User: What is the target, and where does the binder sit on it?

Expert: It is a DUF4354 family protein from Pseudomonadota. The binder, a nanobody, sits on a site made mostly of strands and adjoining loops. All structures and binding effects here are computed predictions that would need testing by experiment.

User: Here are the starting sequences.

Target: MNLKLFVAAVSCSVSFSAFADITDSIAVYSTQKNQGSVSLGEKSFFTKDFKISIANISNKPIDLNKICLRAFSKDGKEFKLDTIDEKLAKGLLSPGKSINGFAVFASDDASVSTAAVVKALSVCK

Nanobody: QVQLVESGGGLVQPGGSLRLSCAASGFTISLYPMGWFRQDPGKEREFVAALYSRLGITAYADSVKGRFTISRDNAKNTLYLQMNNPKPEDTAVYYCARTDGPRDIYDPAVFQYWGQGTQVTVSS

Predicted complex (target, then binder):
């Protein structure tokens, strides 16, 4: 068992740049596709489709469950994912491999039509 | 292989209740918009209800609003249609469907994957 006198935290002064985001290990390519709207009685919501490619640019497998896709307008407004091709969302992507699929982003107003690029984030885990 | 299997159909009395199930395999239902449609012999499939993926928005045909409820159980990978207070005009074959993106979900042509259907008969 560890003694209470042991100092365990000294090496924590090493650069936190070593905690690179998992998204530094991938490249995401996105192509704008169709846009649309759905009206449901008094409610409407709007959609924009993208063709997505995810490439593993590292030498280790990437767990796709630990990334999420977010769409952005040129002005930096972000839009939440609604629908995604399952092969983009689950499983391991081997080093040097890429995978293609669709993703659909949505908003309560028409602003999602301005979405121009899709990025990967690790905030969803 | 994407598969959708409806169950829970049968004979129900007006004013009763029935719950339809749609067991999905080969994909995760929470990632895709899902819908229920129904069809009388010799007619086009008619929209009943839809459940959008991450936004959680539900939509209903006017004829079933307030009586039917669409829901899902992600742990069981199953979509449901709770049919309360059914009427004779609700008699039809009910189909579960998946589309790859939320477009005109009232149009069966935008759905790529369909179950085999389950018969619901509302007696008088």
């Amino acid at each position: 068992m560890n003694l209470k006198l042991f100092v365990a935290a000294v090496s924590c002064s090493v650069s936190f740049s070593a905690f690179a985001d998992i998204t530094d290990s991938i490249a995401v390519y996105s192509t704008q596709k169709n846009q649309g709207s759905v009206s449901l009685g008094e409610k409407s919501f709007f959609t924009k489709d993208f063709k997505i490619s995810i490439a593993n640019i590292s030498n280790k497998p990437i767990d796709l469950n630990k990334i999420c896709l977010r769409a952005f307008s040129k002005d930096g407004k972000e839009f939440k994912l609604d629908t995604i091709d399952e092969k983009l969302a689950k499983g391991l992507l081997s080093p040097g491999k890429s995978i293609n699929g669709f993703a659909v982003f949505a908003s309560d107003d028409a602003s999602v039509s301005t979405a121009a690029v899709v990025k990967a984030l690790s905030v969803c885990k | 292989q994407v598969q959708l299997v409806e169950s829970g159909g049968g004979l129900v009395q007006p004013g009763g209740s029935l719950r339809l199930s749609c067991a999905a395999s080969g994909f995760t239902i929470s990632l895709y918009p899902m819908g229920w449609f129904r069809q009388d012999p010799g007619k086009e499939r008619e929209f009943v209800a839809a459940l959008y993926s991450r936004l959680g928005i539900t939509a209903y045909a006017d004829s079933v609003k307030g009586r039917f409820t669409i829901s899902r159980d992600n742990a069981k990978n199953t979509l449901y249609l709770q049919m309360n207070n059914p009427k004779p005009e609700d008699t039809a074959v009910y189909y579960c469907a998946r589309t790859d993106g939320p477009r005109d979900i009232y149009d069966p042509a935008v759905f790529q994957y369909w179950g085999q259907g389950t018969q619901v008969t509302v007696s008088s």

How do they meet?

Expert: Numbering each chain sequentially, the binder's CDR1 lies against target I84, E86 and K90, and CDR2 against L40, F45 and D82. CDR3 reaches target V38, D49, F102 and V104.

User: Is binding enhanced by D to Y at position 100 of the binder?

Expert: No, predicted binding is diminished. This CDR3 aspartate rests against target F102. With tyrosine, no reliable bound arrangement emerges, so the contacts cannot show why.

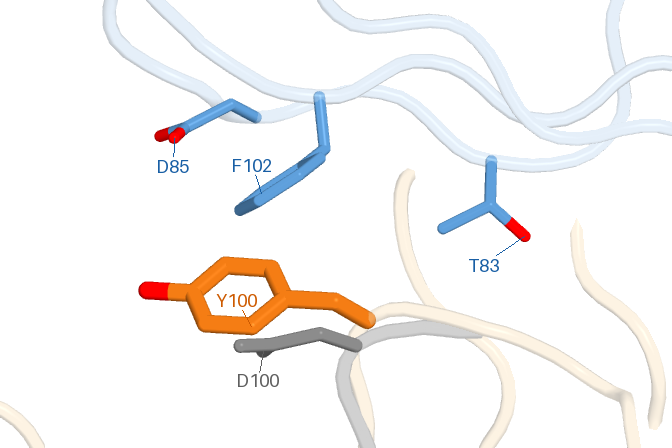
D to Y at position 100, with the old side chain gray, the new one orange, and target T83, D85 and F102 blue. Only one of the repeated predictions is pictured each time, with dashes for its possible hydrogen bonds; a bond that most other predictions lack is treated as absent in the text.

User: What does T to N at position 28 do to affinity?

Expert: It reduces predicted affinity. The CDR1 threonine hydrogen-bonds to target E86 and K90. Asparagine is also polar, but this design's placement is uncertain, so threonine's shape may matter too.

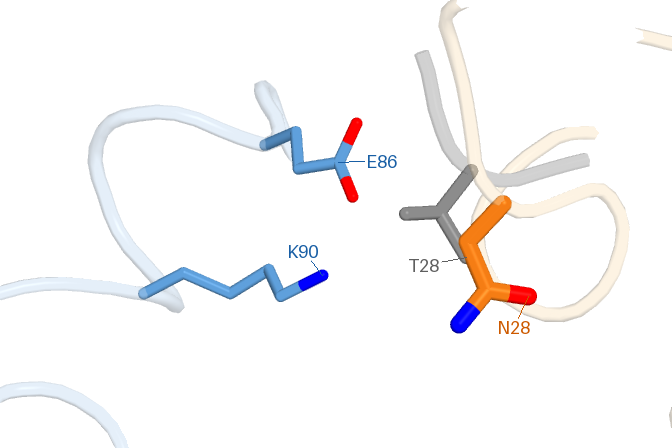
T to N at position 28, beside target E86 and K90.

User: Would you keep or drop L to F at position 31?

Expert: Either way; modelled binding hardly shifts, and leucine stays. Both CDR1 residues form a backbone hydrogen bond with target I84 and lie against I84 and E86. The ring also reaches target A89 and K90, without evident benefit.

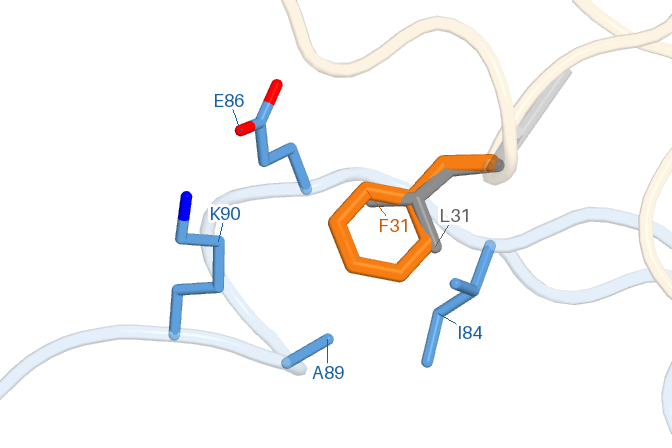
L to F at position 31, with target I84, E86, A89 and K90.

User: Does L to T at position 31 outperform the best design so far?

Expert: No, it is predicted to underperform by a wide margin. Leucine's fit against target I84 and E86 gives way to an unsettled complex. Since phenylalanine is tolerated, this position probably needs more hydrophobic bulk than threonine offers.

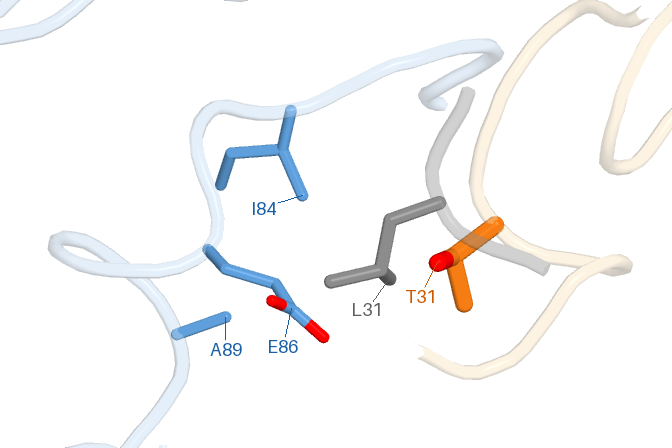
L to T at position 31, near target I84, E86 and A89.

User: Does the design with Y to F at position 52 bind more tightly?

Expert: Yes, it is predicted to, and becomes the best design so far. The CDR2 tyrosine contacts target F45, while phenylalanine also reaches V38 and L40. Removing the hydroxyl plausibly suits this nonpolar patch. Binder I57 also gains contact with target L40, while binder Y106 loses it and binder L55 leaves target A106.

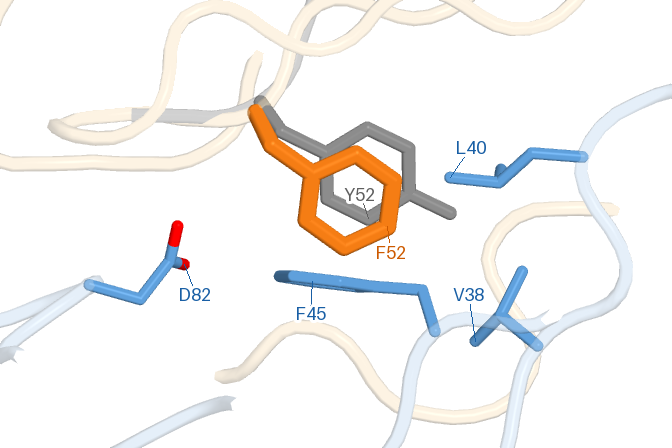
Y to F at position 52, among target V38, L40, F45 and D82.

User: What is your verdict on P to L at position 33 together with P to S at position 102?

Expert: Favourable; computed binding rises greatly, and both substitutions carry forward. In CDR3, serine retains proline's contacts with target T47 and V104 and adds hydrogen bonds to T47 and D49. One bond to D49 uses its backbone, which now has the amide hydrogen proline lacks. In CDR1, leucine only grazes target T83, where proline sat snugly.

Binder R103 trades its salt bridge to target D49 for contact with N34, and binder F52 leaves target L40. Binder Y32 and S53 gain contacts with target D85 and T83, respectively. The new hydrogen bonds may explain the gain, but neither substitution is tested alone.

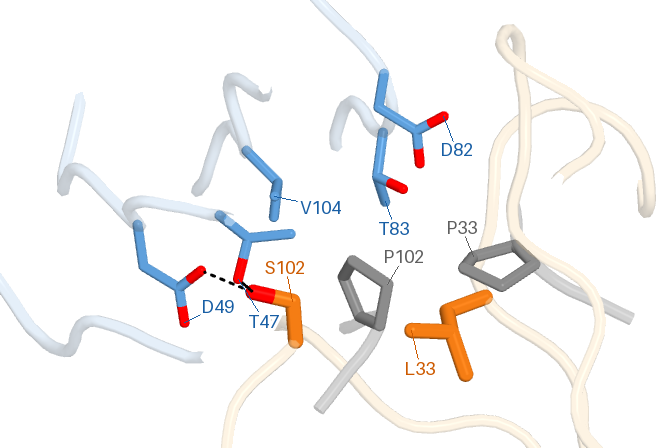
P to L at position 33 and P to S at position 102, with target T47, D49, T83 and V104.

User: Does Y to G at position 32 enhance binding?

Expert: No, predicted binding is sharply diminished. This CDR1 tyrosine lies against target D85, E86 and F102, hydrogen-bonding to D85 and the E86 backbone. Glycine leaves no dependable placement, suggesting that the side chain is an anchor.

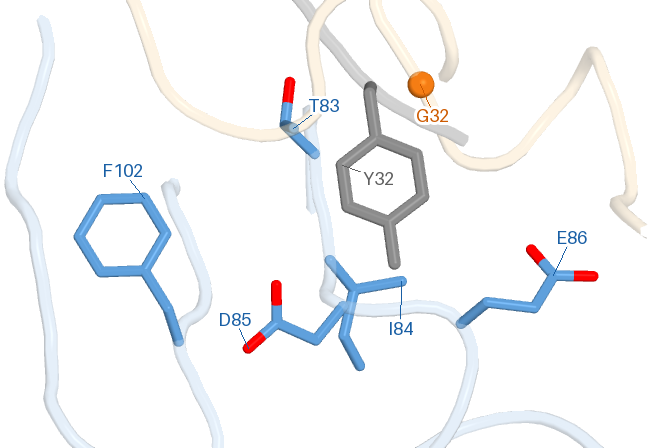
Y to G at position 32, facing target D85, E86 and F102.

User: What does R to L at position 54 do to affinity?

Expert: It leaves expected affinity about the same, so arginine stays. Both CDR2 residues touch target L81 and D82 and hydrogen-bond to D82 through their backbone, which may be why the side chain matters little.

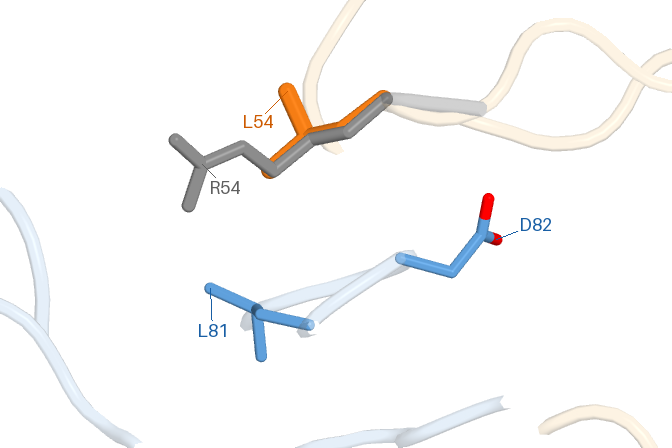
R to L at position 54, beside target L81 and D82.

User: On the best design so far, would you keep or drop D to Y at position 100?

Expert: Drop it; predicted binding suffers badly. Aspartate sits against target F102, whereas tyrosine merely brushes D85, F102 and V104. Binder S102 loses its backbone bond to target D49 and its contact with V104, and binder L55 leaves target D82. The ring may displace CDR3.

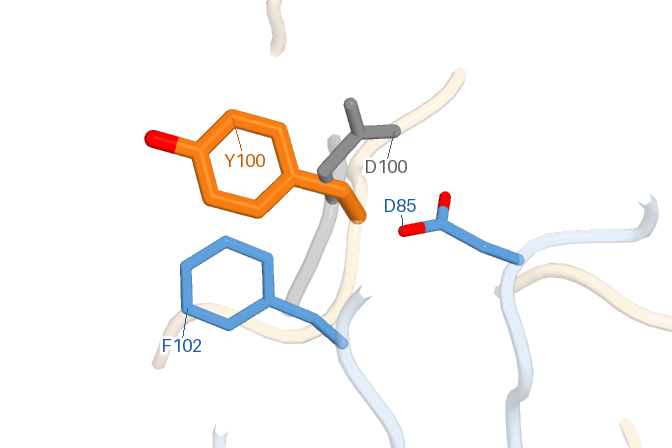
D to Y at position 100, near target D85 and F102.

User: Is it fair to say that D to H at position 100 outperforms the best design so far?

Expert: No, its modelled binding is far weaker. Histidine preserves the contact with target F102, although binder L55 loses target F45. That hardly explains so large a drop. Given the tyrosine results, aspartate's small size or negative charge may matter.

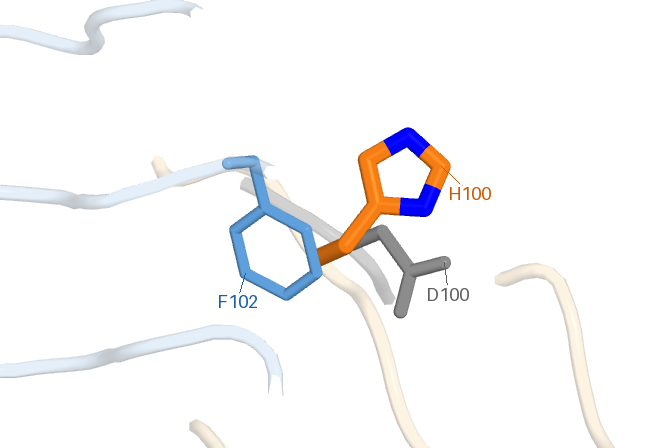
D to H at position 100, beside target F102.

User: Does S to G at position 53 give tighter binding?

Expert: Yes, predicted binding is tighter, and glycine carries forward. The CDR2 serine touches target D82 and T83, and hydrogen-bonds to D82 through both side chain and backbone. Glycine retains only the backbone bond. The contacts do not explain the gain; perhaps glycine relieves crowding or backbone strain.

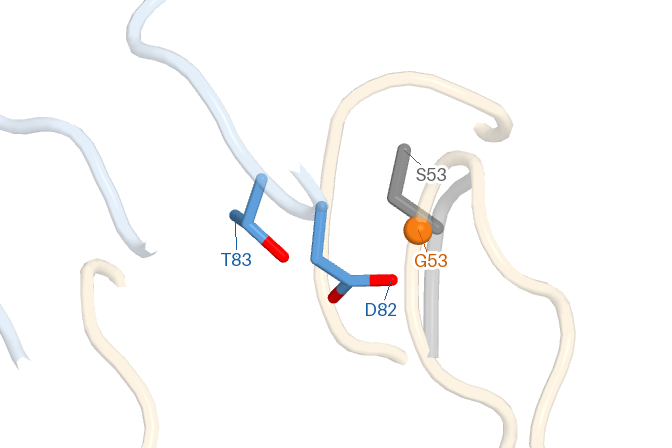
S to G at position 53, with target D82 and T83.

User: What verdict would you give G to W at position 53?

Expert: Unfavourable; computed binding falls steeply. Tryptophan keeps the backbone bond to target D82, but neighbouring binder R54 loses its bond to that residue's backbone. With glycine ahead of both serine and tryptophan, space here seems limited.

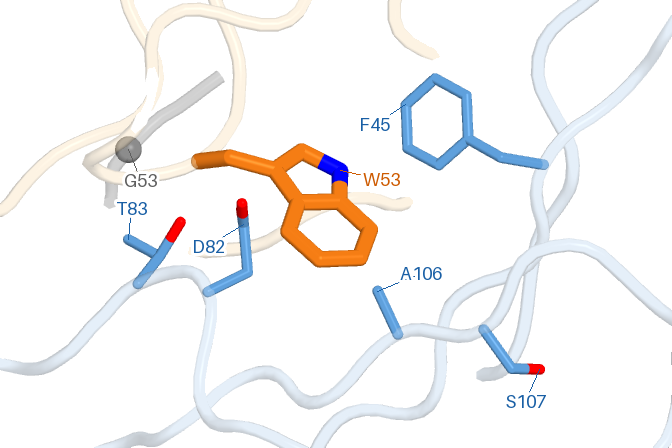
G to W at position 53, among target F45, D82, T83 and A106.

User: Is binding enhanced by Y to V at position 106?

Expert: No, it is predicted to be diminished. The CDR3 tyrosine only skims target V38 and S39, and valine makes no lasting contact. Such light contacts leave the loss largely unexplained.

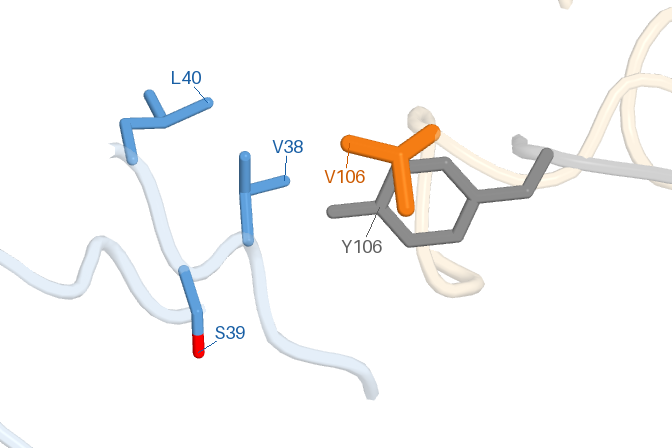
Y to V at position 106, near target V38, S39 and L40.

User: How does I to P at position 57 affect affinity?

Expert: It leaves modelled affinity essentially alone, so isoleucine stays. Both nonpolar CDR2 residues cover target L40 and F45, which may be all this position needs. Binder L55 gains contact with target L81, to no clear advantage.

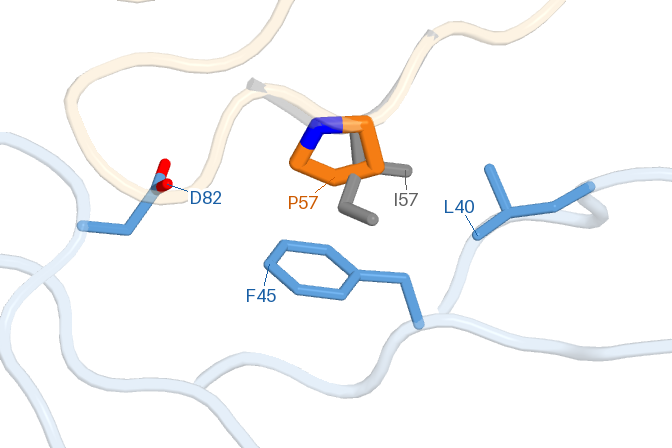
I to P at position 57, with target L40, F45 and D82.

User: Would you keep or drop A to L at position 59?

Expert: Drop it; expected binding suffers. The CDR2 alanine lightly touches target V38 and L40, while leucine settles against V38. Closer contact does not account for the loss, though the added bulk may fit poorly.

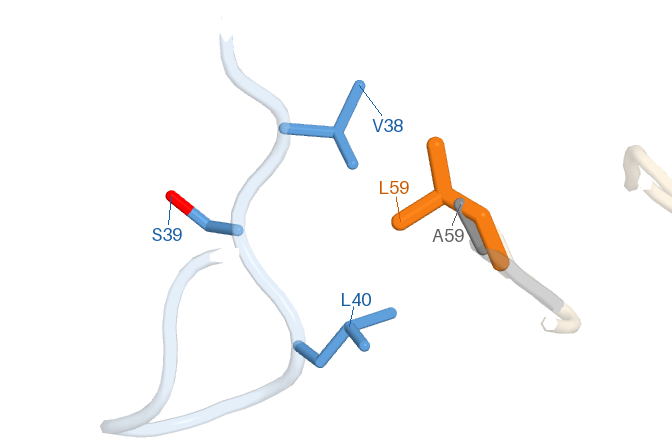
A to L at position 59, beside target V38, S39 and L40.

User: Which design is best overall?

Expert: The one combining P to L at position 33, Y to F at position 52, S to G at position 53 and P to S at position 102. It is predicted to bind far better than the start, with a confidently modelled interface.

Final design: QVQLVESGGGLVQPGGSLRLSCAASGFTISLYLMGWFRQDPGKEREFVAALFGRLGITAYADSVKGRFTISRDNAKNTLYLQMNNPKPEDTAVYYCARTDGSRDIYDPAVFQYWGQGTQVTVSS

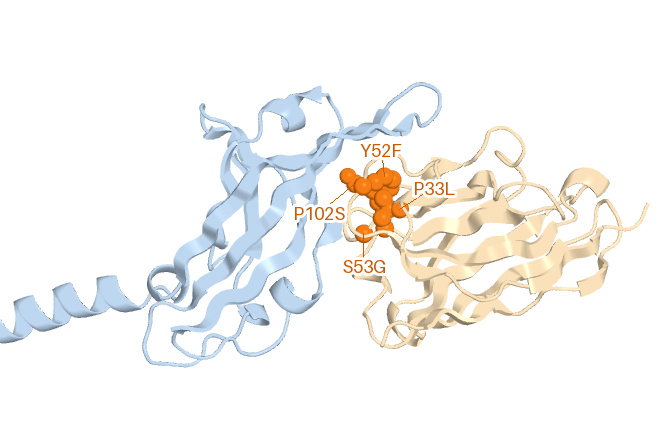
The whole final complex, with the target pale blue, the binder pale orange and side chains that differ from the start as orange spheres.

User: What does this target want from a binder?

Expert: In CDR1, the predictions favour threonine at 28 for hydrogen bonds to target E86 and K90, a sizeable hydrophobic residue at 31 against target I84, and tyrosine at 32 across target D85, E86 and F102.

In CDR2, they favour backbone hydrogen bonds from positions 53 to 55 to target D82, with glycine at 53 and some freedom at 54. Nonpolar residues cover the target's V38, L40 and F45 patch: phenylalanine at 52, leucine at 55, and isoleucine or proline at 57.

In CDR3, they favour aspartate at 100 beside target F102, and serine at 102 bonding to target T47 and D49, though that serine is only assessed alongside leucine at 33.

They disfavour asparagine at binder position 28, small replacements at 31, 32 and 106, added bulk at 53 and 59, and rings at 100.